The target is the bacterial UPF0102 protein AUJ75_00575, or possibly one domain of it.

Target sequence: MHNTGKGRFGEAVAVRFLKKRGYSILNKNYRCRFGEMDIIAREGATLCFIEVKFRYDTRYGLPEESITPKKIFRLYKIADYYLSYNGLADISCRFDVVSIMKNEKGLLDIKVIKEAF

Starting minibinder sequence: MLVTVTQTITNKNTGEEAKITIKVKKPDKEPIFSDSILLKAIDAGFDELVKKGWLKEKKIKSYRLEFDVEEEQ

Co-folded model of the target and the binder:
């Protein structure tokens, strides 16, 4: 699936941020039968599964989209599939969120939540 | 063509600010607030966060980046 330019921008920002923090990016837009994981990266010995949330704040507050319990369960299944497929065992894992909001005036708010779920 | 990007970065956890200015080559006919220009400016801004030590260890980290872009004549 080809994302809009908005989705690609948010992912590009997140990747740049993670690299500057010393993450090693392993996959972008990883897909399997359970869905898509935005970024898979390693921070030291920890394998991180990372969801990127990107919004334009064009007016007074489109509601921030929450990650639903159904989405969280699906992300766990994707992570399990990735670990199994790559033969990874006994590895520390974590789920992180990068939240990005951009407006038309050139303002960018970035929020990074480690171990978000 | 070169554009000058001035970036004000706010660490929203502490209220501290930093300012950085870079010059970026703009492709002809692209807007000055294009994604490509902003991404290059963002790289420089993130380098500044590293230098300030603002990326250390809090579970939640929040930043505001504000961009002012001017074309050179």
């Amino acid at each position: 699936m080809h994302n809009t330019g908005k989705g690609r921008f948010g992912e590009a920002v997140a990747v740049r941020f993670l690299k500057k923090r010393g993450y090693s990016i392993l996959n972008k837009n990883y897909r399997c039968r359970f869905g898509e994981m935005d970024i898979i990266a390693r921070e030291g010995a920890t394998l991180c599964f990372i969801e990127v949330k990107f919004r334009y704040d064009t007016r007074y507050g489109l509601p921030e989209e929450s990650i639903t319990p159904k989405k969280i369960f699906r992300l766990y299944k994707i992570a399990d599939y990735y670990l199994s497929y790559n033969g990874l065992a006994d590895i520390s894992c974590r789920f992180d969120v990068v939240s990005i909001m951009k407006n038309e005036k050139g303002l960018l708010d970035i929020k990074v939540i480690k171990e978000a779920f | 063509m070169l554009v000058t990007v001035t970036q004000t970065i706010t660490n929203k956890n502490t209220g501290e600010e930093a300012k950085i200015t870079i010059k970026v080559k703009k492709p002809d006919k692209e807007p000055i607030f294009s994604d490509s220009i902003l991404l290059k400016a963002i790289d420089a801004g993130f380098d500044e966060l590293v230098k300030k030590g603002w990326l250390k260890e809090k579970k939640i980290k929040s930043y505001r980046l504000e961009f002012d872009v001017e074309e050179e004549q």

All structures here are predicted, and every binding outcome is computed from them rather than measured.

Q: Is the I42→V + S62→A variant predicted to bind more strongly or more weakly than its parent, the starting design?

A: More strongly, so it becomes the parent. On the binder's first helix, I42 rests against target L108, whereas the smaller V42 only grazes V13, R16 and L108. On the binder's third strand, A62 packs against target K111, which serine merely brushed. Binder F67 also gains contact with target L108, while binder L65 loses its packing there and on I110. Neither mutation can be credited alone.

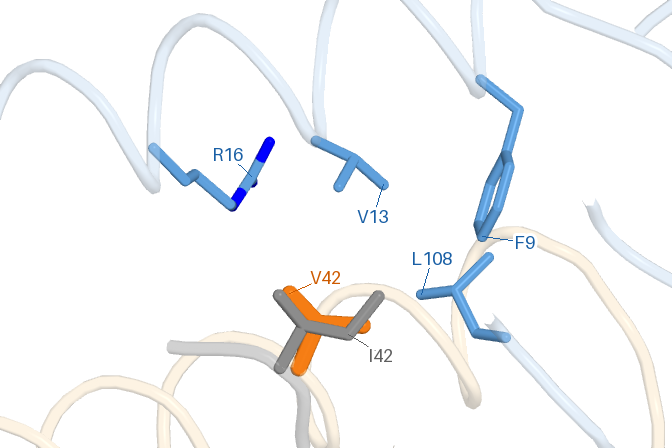
I42→V near target F9, V13, R16 and L108, with the old side chain gray, the new one orange and target residues blue. Dashes in these pictures mark polar contacts in a single prediction; some don't hold up in repeat predictions, and the text doesn't count them.

Q: Imagine a binder differing from the parent only by F46→L. How would its predicted affinity compare?

A: It would be lower, and the parent stays. From the binder's helix, F46 touches target V13, R16, F17, K20 and I110. Leucine keeps R16, F17 and K20 but misses V13 and I110, and the backbone hydrogen bond from binder K59 to target K114 disappears. In this parent, the smaller side chain probably underfills the hydrophobic patch.

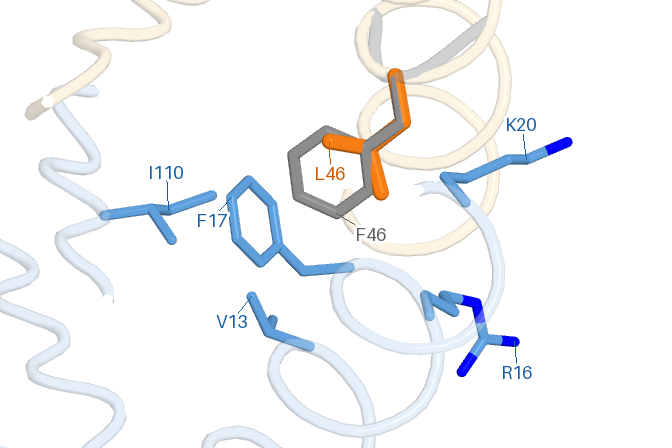
F46→L with target V13, R16, F17, K20 and I110.

Q: Does the I60→L variant lose predicted affinity?

A: Yes, a great deal, so it is dropped. Binder I60, on the third strand, lies against target K111 and I113. Leucine keeps only I113, and binder K59 again loses its backbone bond to target K114. Isoleucine's branch near the backbone suits strands and may help hold this stretch in place.

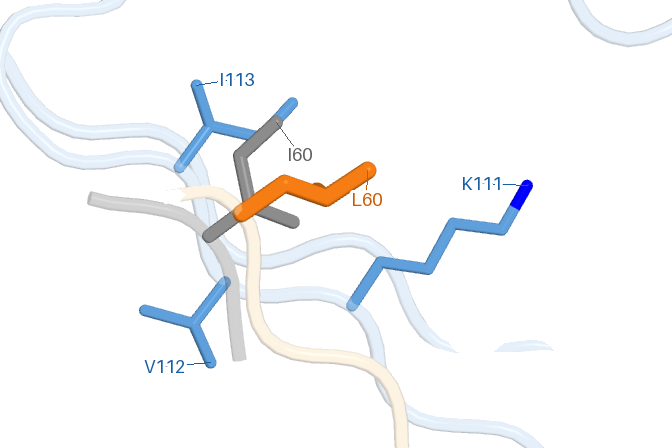
I60→L beside target K111, V112 and I113.

Q: How would you describe the expected impact of D47→Y on binding?

A: Strongly negative, most likely, and the parent is kept. D47 on the binder's helix forms a salt bridge with target K20, which a neutral tyrosine cannot do. The variant has no reliably predicted position on the target, so the lost charge and the added bulk both remain possible causes.

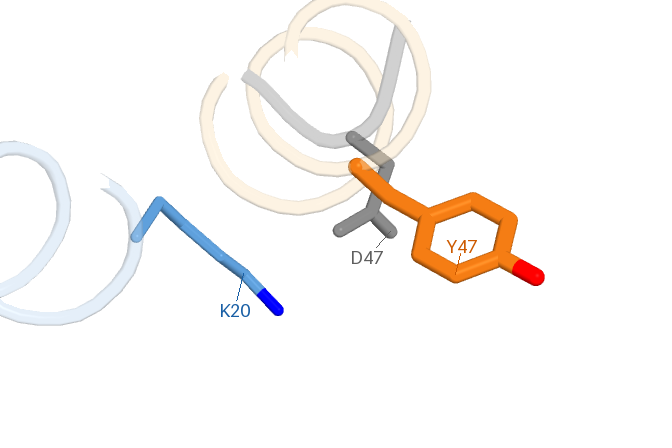
D47→Y next to target K20.

Q: Should I prioritize Y63→R when choosing which binders to make?

A: No, predicted binding falls sharply. Binder Y63, on the third strand, sets its ring against target F17 and hydrogen-bonds through its backbone to I110. With arginine, the model finds no dependable binding mode. A positive charge plausibly makes a poor neighbour for these hydrophobic residues.

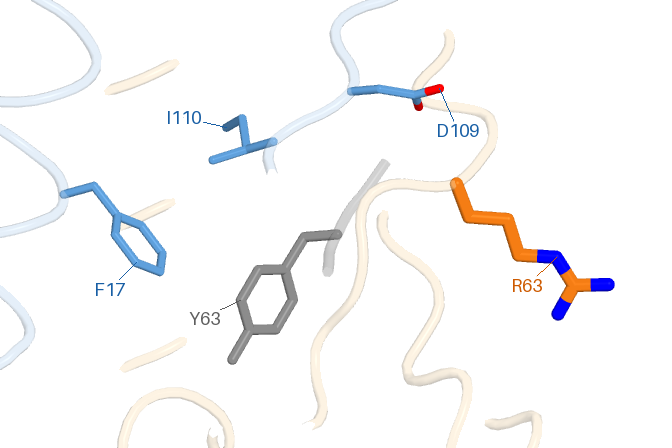
Y63→R, laid onto the parent's pose, with target F17, D109 and I110.

Q: Which better describes D35→W + L55→E: a stronger predicted binder than the parent, or a weaker one?

A: A weaker one, so neither mutation is kept. On the binder's helix, W35 retains contact with target F9 and reaches G5 and K6, but gives up the aspartate's salt bridge to K102. Binder loop residue L55 covers target F17, K20 and R21, whereas E55 makes no lasting contact despite the positive charges there. Binder Y63 gains a hydrogen bond to target R21, apparently too little compensation. Either mutation could be responsible.

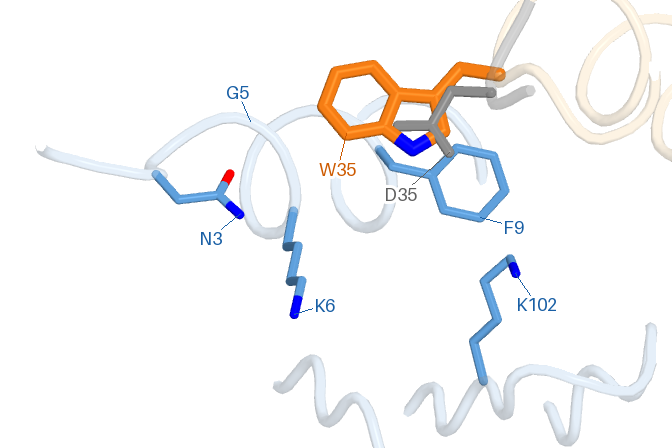
D35→W with target N3, G5, K6, F9 and K102.

Q: Suppose the parent carries E57→F + Y63→K. How would its predicted affinity compare?

A: It would be far lower, and the parent stands. Binder loop residue E57 pairs with target K114, though it also lies near the like-charged target E43. Phenylalanine removes that charge, while lysine at 63 removes the ring that meets target F17. The resulting complex is too uncertain to interpret. The outcome echoes Y63→R, but this step cannot separate the two mutations.

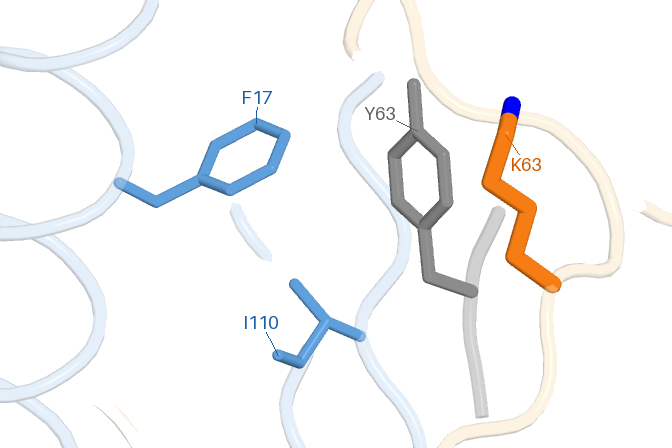
Y63→K, placed on the parent's pose, with target F17 and I110.

Q: Does L65→Y cost the binder predicted affinity?

A: Yes, heavily, and it is set aside. Position 65 on the binder's third strand keeps its backbone bond to target L108, and tyrosine even adds packing against I110. Elsewhere, however, binder K12 loses its salt bridge to target D109, and binder K59 its backbone bond to target K114. The larger ring may disturb how the strands lie together.

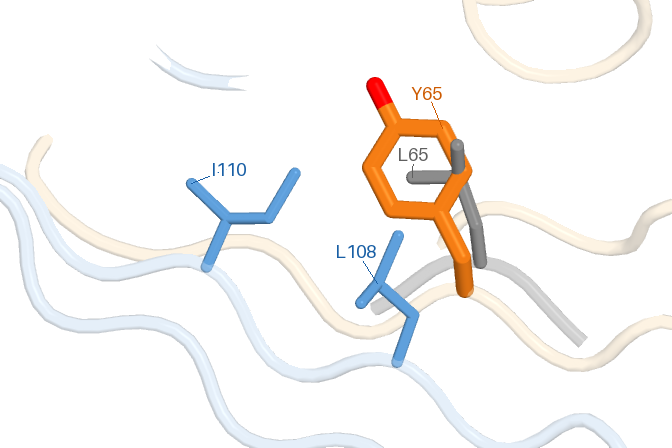
L65→Y beside target L108 and I110.

Q: What is the expected impact of L38→F + K58→R on binding?

A: Very negative, most likely, so the parent is unchanged. L38 on the binder's helix rests on target F9, while binder loop residue K58 only skims target K114. The variant cannot be placed with confidence. Crowding near F9 is conceivable, but no contacts are available to test that or to clear the arginine.

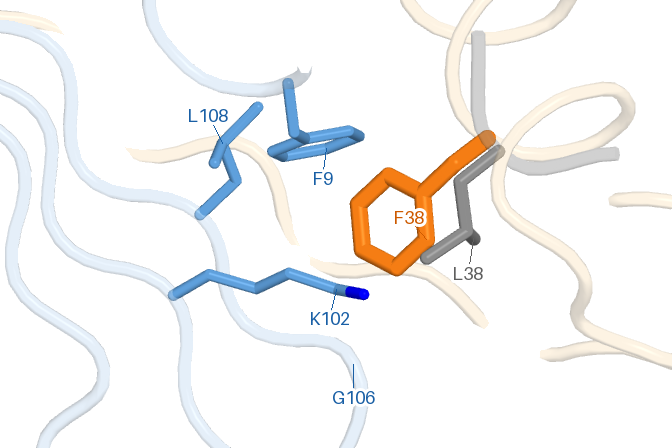
L38→F among target F9, K102, G106 and L108.

Q: Does D35→Y + V50→G deserve priority among binders to make?

A: No, binding is predicted to drop steeply. Binder Y35 touches target G5, K6, F9 and K102, but the salt bridge to K102 is gone. On the same binder helix, G50 loses valine's light touch on target K20, and glycine tends to destabilize helices. Both aromatics tried at 35 add contacts yet appear in poorer variants, which hints that the charge matters, though neither is tested alone.

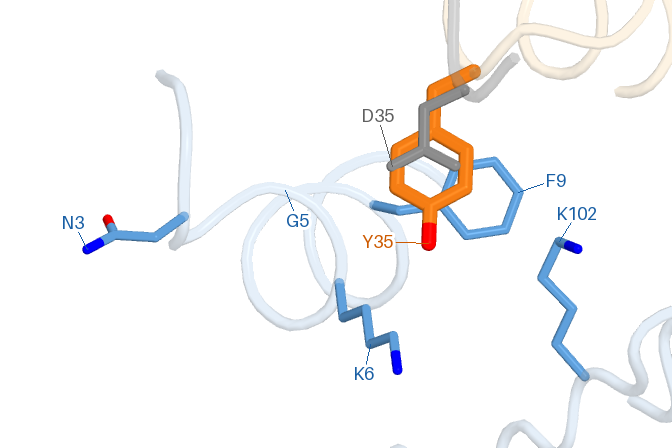
D35→Y with target N3, G5, K6, F9 and K102.

Q: Is the K61→L variant modelled as a stronger binder than the parent, or a weaker one?

A: A stronger one, and it becomes the parent. Position 61 on the binder's third strand keeps its backbone bond to target V112, and leucine adds packing against R21. Binder K59 also gains a hydrogen bond to the backbone of target E115. Lysine sat close to R21 in the starting design, so the gain plausibly comes from replacing a like charge with a nonpolar group that can lie along the arginine.

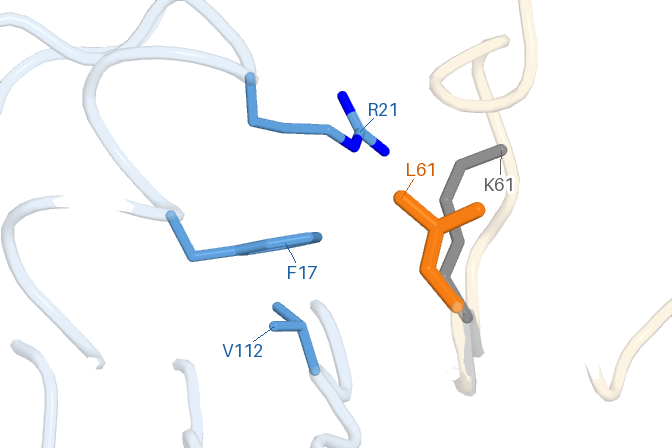
K61→L with target F17, R21 and V112.

Q: Imagine the parent with only L39→I + E66→D changed. How would its predicted affinity compare?

A: It would be much lower, so the pair is discarded. L39 on the binder's helix fits against target F9, A12 and R16, and E66 on its third strand lies on target L107. No trustworthy complex emerges for the variant. Isoleucine suits helices less than leucine, and aspartate is shorter than glutamate and poorer in strands, so either could be the cause.

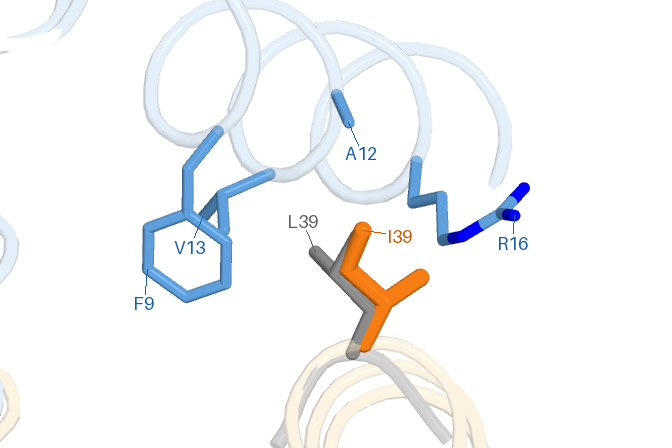
L39→I against target F9, A12, V13 and R16.

Q: Does the F46→Y + R64→M variant lose predicted affinity?

A: Yes, by a wide margin, and the parent remains. Tyrosine adds a polar hydroxyl to the binder ring that faces target V13, F17 and I110. Binder R64, on the third strand, packs against target L107 and D109 and forms a salt bridge with D109, which methionine cannot supply. The variant's placement is uncertain, and the blame cannot be divided.

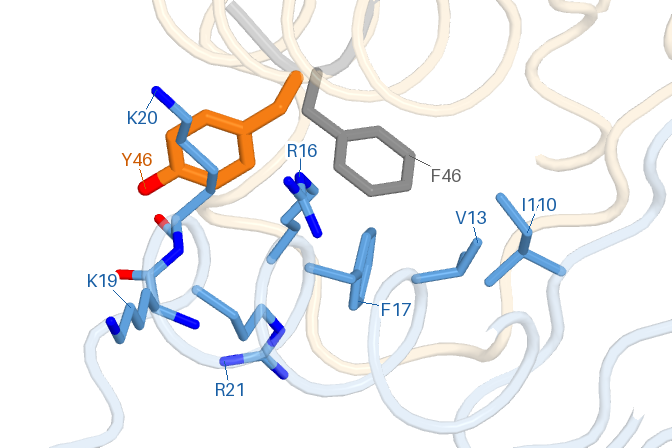
F46→Y, overlaid on the parent's pose, with target V13, R16, F17, K19, K20, R21 and I110.

Q: How would you describe the expected effect of L65→E on binding?

A: Strongly negative, most likely, so leucine stays. The backbone bond to target L108 survives, and binder A62 loses its packing on target K111, a small change that hardly explains the size of the drop. Together with L65→Y, this suggests that a moderately sized nonpolar side chain suits the spot beside target L108 and I110.

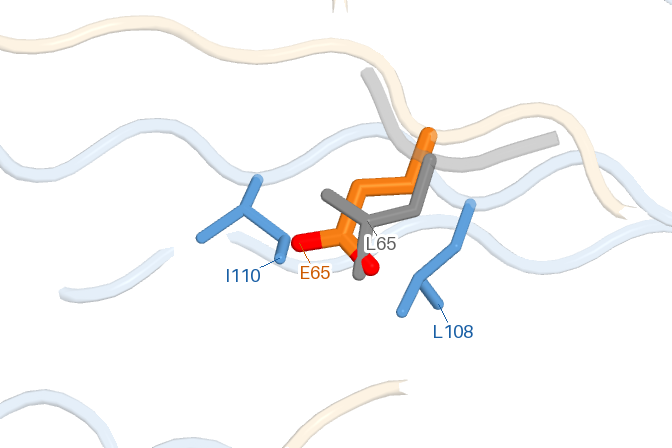
L65→E beside target L108 and I110.

Q: Should K59→A go near the top of the binders to make?

A: No, predicted binding falls. In the binder loop leading into the third strand, alanine keeps the backbone-to-backbone bond with target K114 but loses lysine's additional hydrogen bonds to the backbone of K114 and E115. Those probably help secure the end of the target chain. Binder L65 regains packing on target L108 and I110, without offsetting the loss.

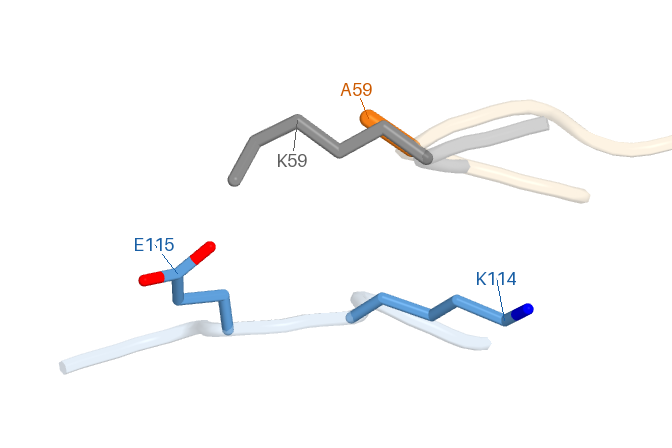
K59→A with target K114 and E115.

Q: Is F46→E + I60→L predicted to make a stronger binder than the parent, or a weaker one?

A: A far weaker one, and it is not carried forward. Glutamate puts a charge where binder F46 meets target V13, F17 and I110, and leucine replaces the binder isoleucine lying on target K111 and I113. The model settles on no convincing arrangement. Since I60→L alone was already very damaging, the glutamate's share is unknown.

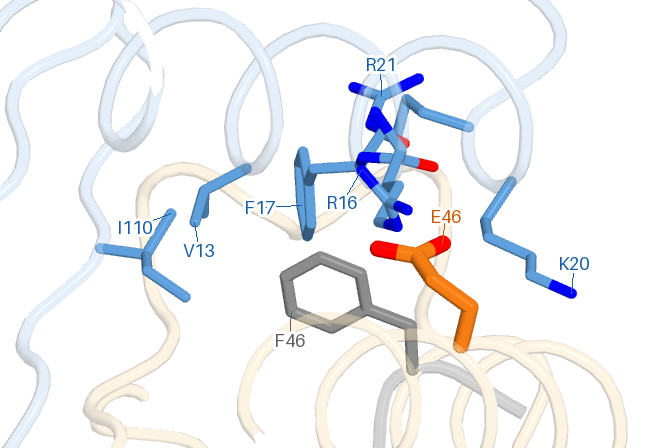
F46→E, superimposed on the parent's pose, with target V13, R16, F17, K20, R21 and I110.

Q: Picture a binder differing from the parent only by K58→A + Y63→F. How would its predicted affinity compare?

A: It would be higher, and this becomes the parent. Binder F63 keeps its contact with target F17 and its backbone bond to I110, and now packs against I110 too. Binder K58 only brushed target R21 and K114, whereas A58 hydrogen-bonds to R21 through its backbone. Binder E57 also gains packing on target K114. Shedding a hydroxyl by a hydrophobic patch and a positive charge near basic residues could both help, but neither is isolated.

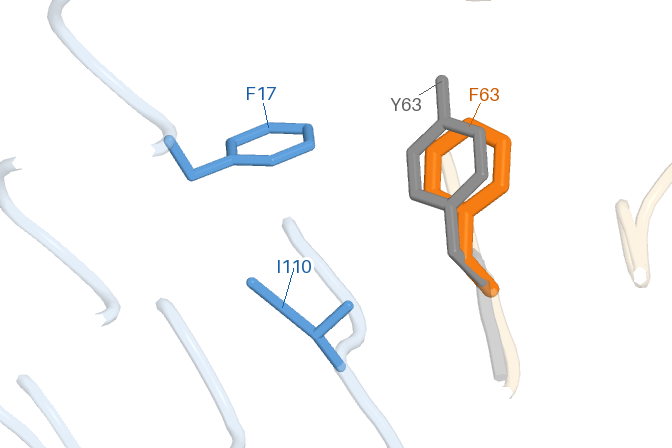
Y63→F with target F17 and I110.

Q: Does the G45→A + F46→L variant lose predicted affinity?

A: No, affinity is roughly preserved, and with no gain the parent stays. Binder position 45 makes no sustained target contact with either residue. L46 keeps target R16, F17 and K20 but loses V13, while binder V42 takes up contact with target F17 and binder L55 gives it up. F46→L alone was harmful earlier. Alanine may compensate by steadying the helix, but the parent has also changed since then.

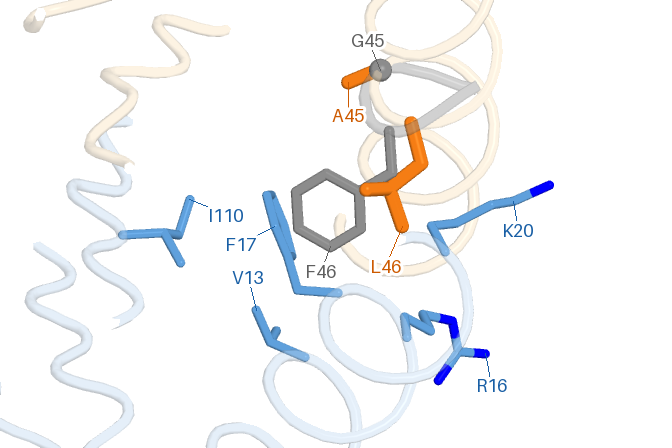
G45→A + F46→L with target V13, R16, F17, K20 and I110.

The best design overall carries I42→V + K58→A + K61→L + S62→A + Y63→F. It has a confidently modelled interface and is predicted to bind far better than the starting design.

Final sequence: MLVTVTQTITNKNTGEEAKITIKVKKPDKEPIFSDSILLKAVDAGFDELVKKGWLKEAKILAFRLEFDVEEEQ

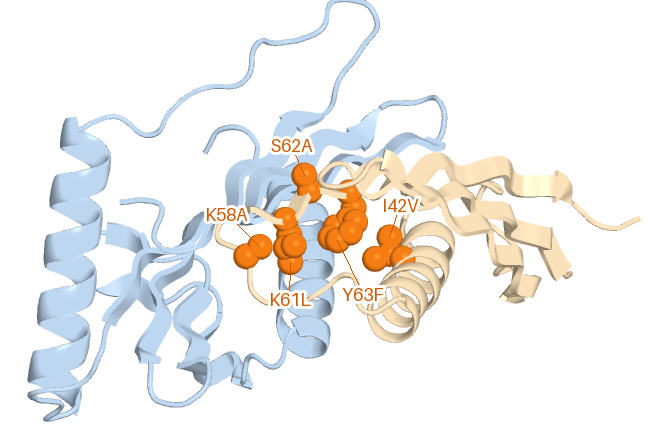
The final complex, with the target pale blue, the binder pale orange and the side chains that differ from the start as orange spheres.

The predictions favor a binder that pairs a strand with the target's G106–K114 stretch, through backbone bonds from binder positions 59, 61, 63, 65 and 67, and lays a helix against the target's F9–R21 helix. Along the binder strand, they favor isoleucine at 60, leucine at 61 against target R21, a nonpolar ring at 63 against target F17 and I110, and leucine at 65. On the binder helix, position 46 does best with a hydrophobic side chain, with phenylalanine the safer choice and leucine tolerated in one setting. Binder L38 and L39 cover target F9, and binder L55 covers target F17, K20 and R21. The small residues V42, A58 and A62 belong to improved designs, though each arrives with another mutation.

Around this core, the predictions favor keeping binder D47 opposite target K20 and binder K59 near the target's chain end. On less direct evidence, they also support the salt bridges from binder D35, E57 and R64 to target K102, K114 and D109, respectively. They disfavor a positive charge at binder 61 or 63, glutamate or tyrosine at 65, leucine at 60, and exchanging a salt-bridging aspartate for a large ring, even one that touches more of the target.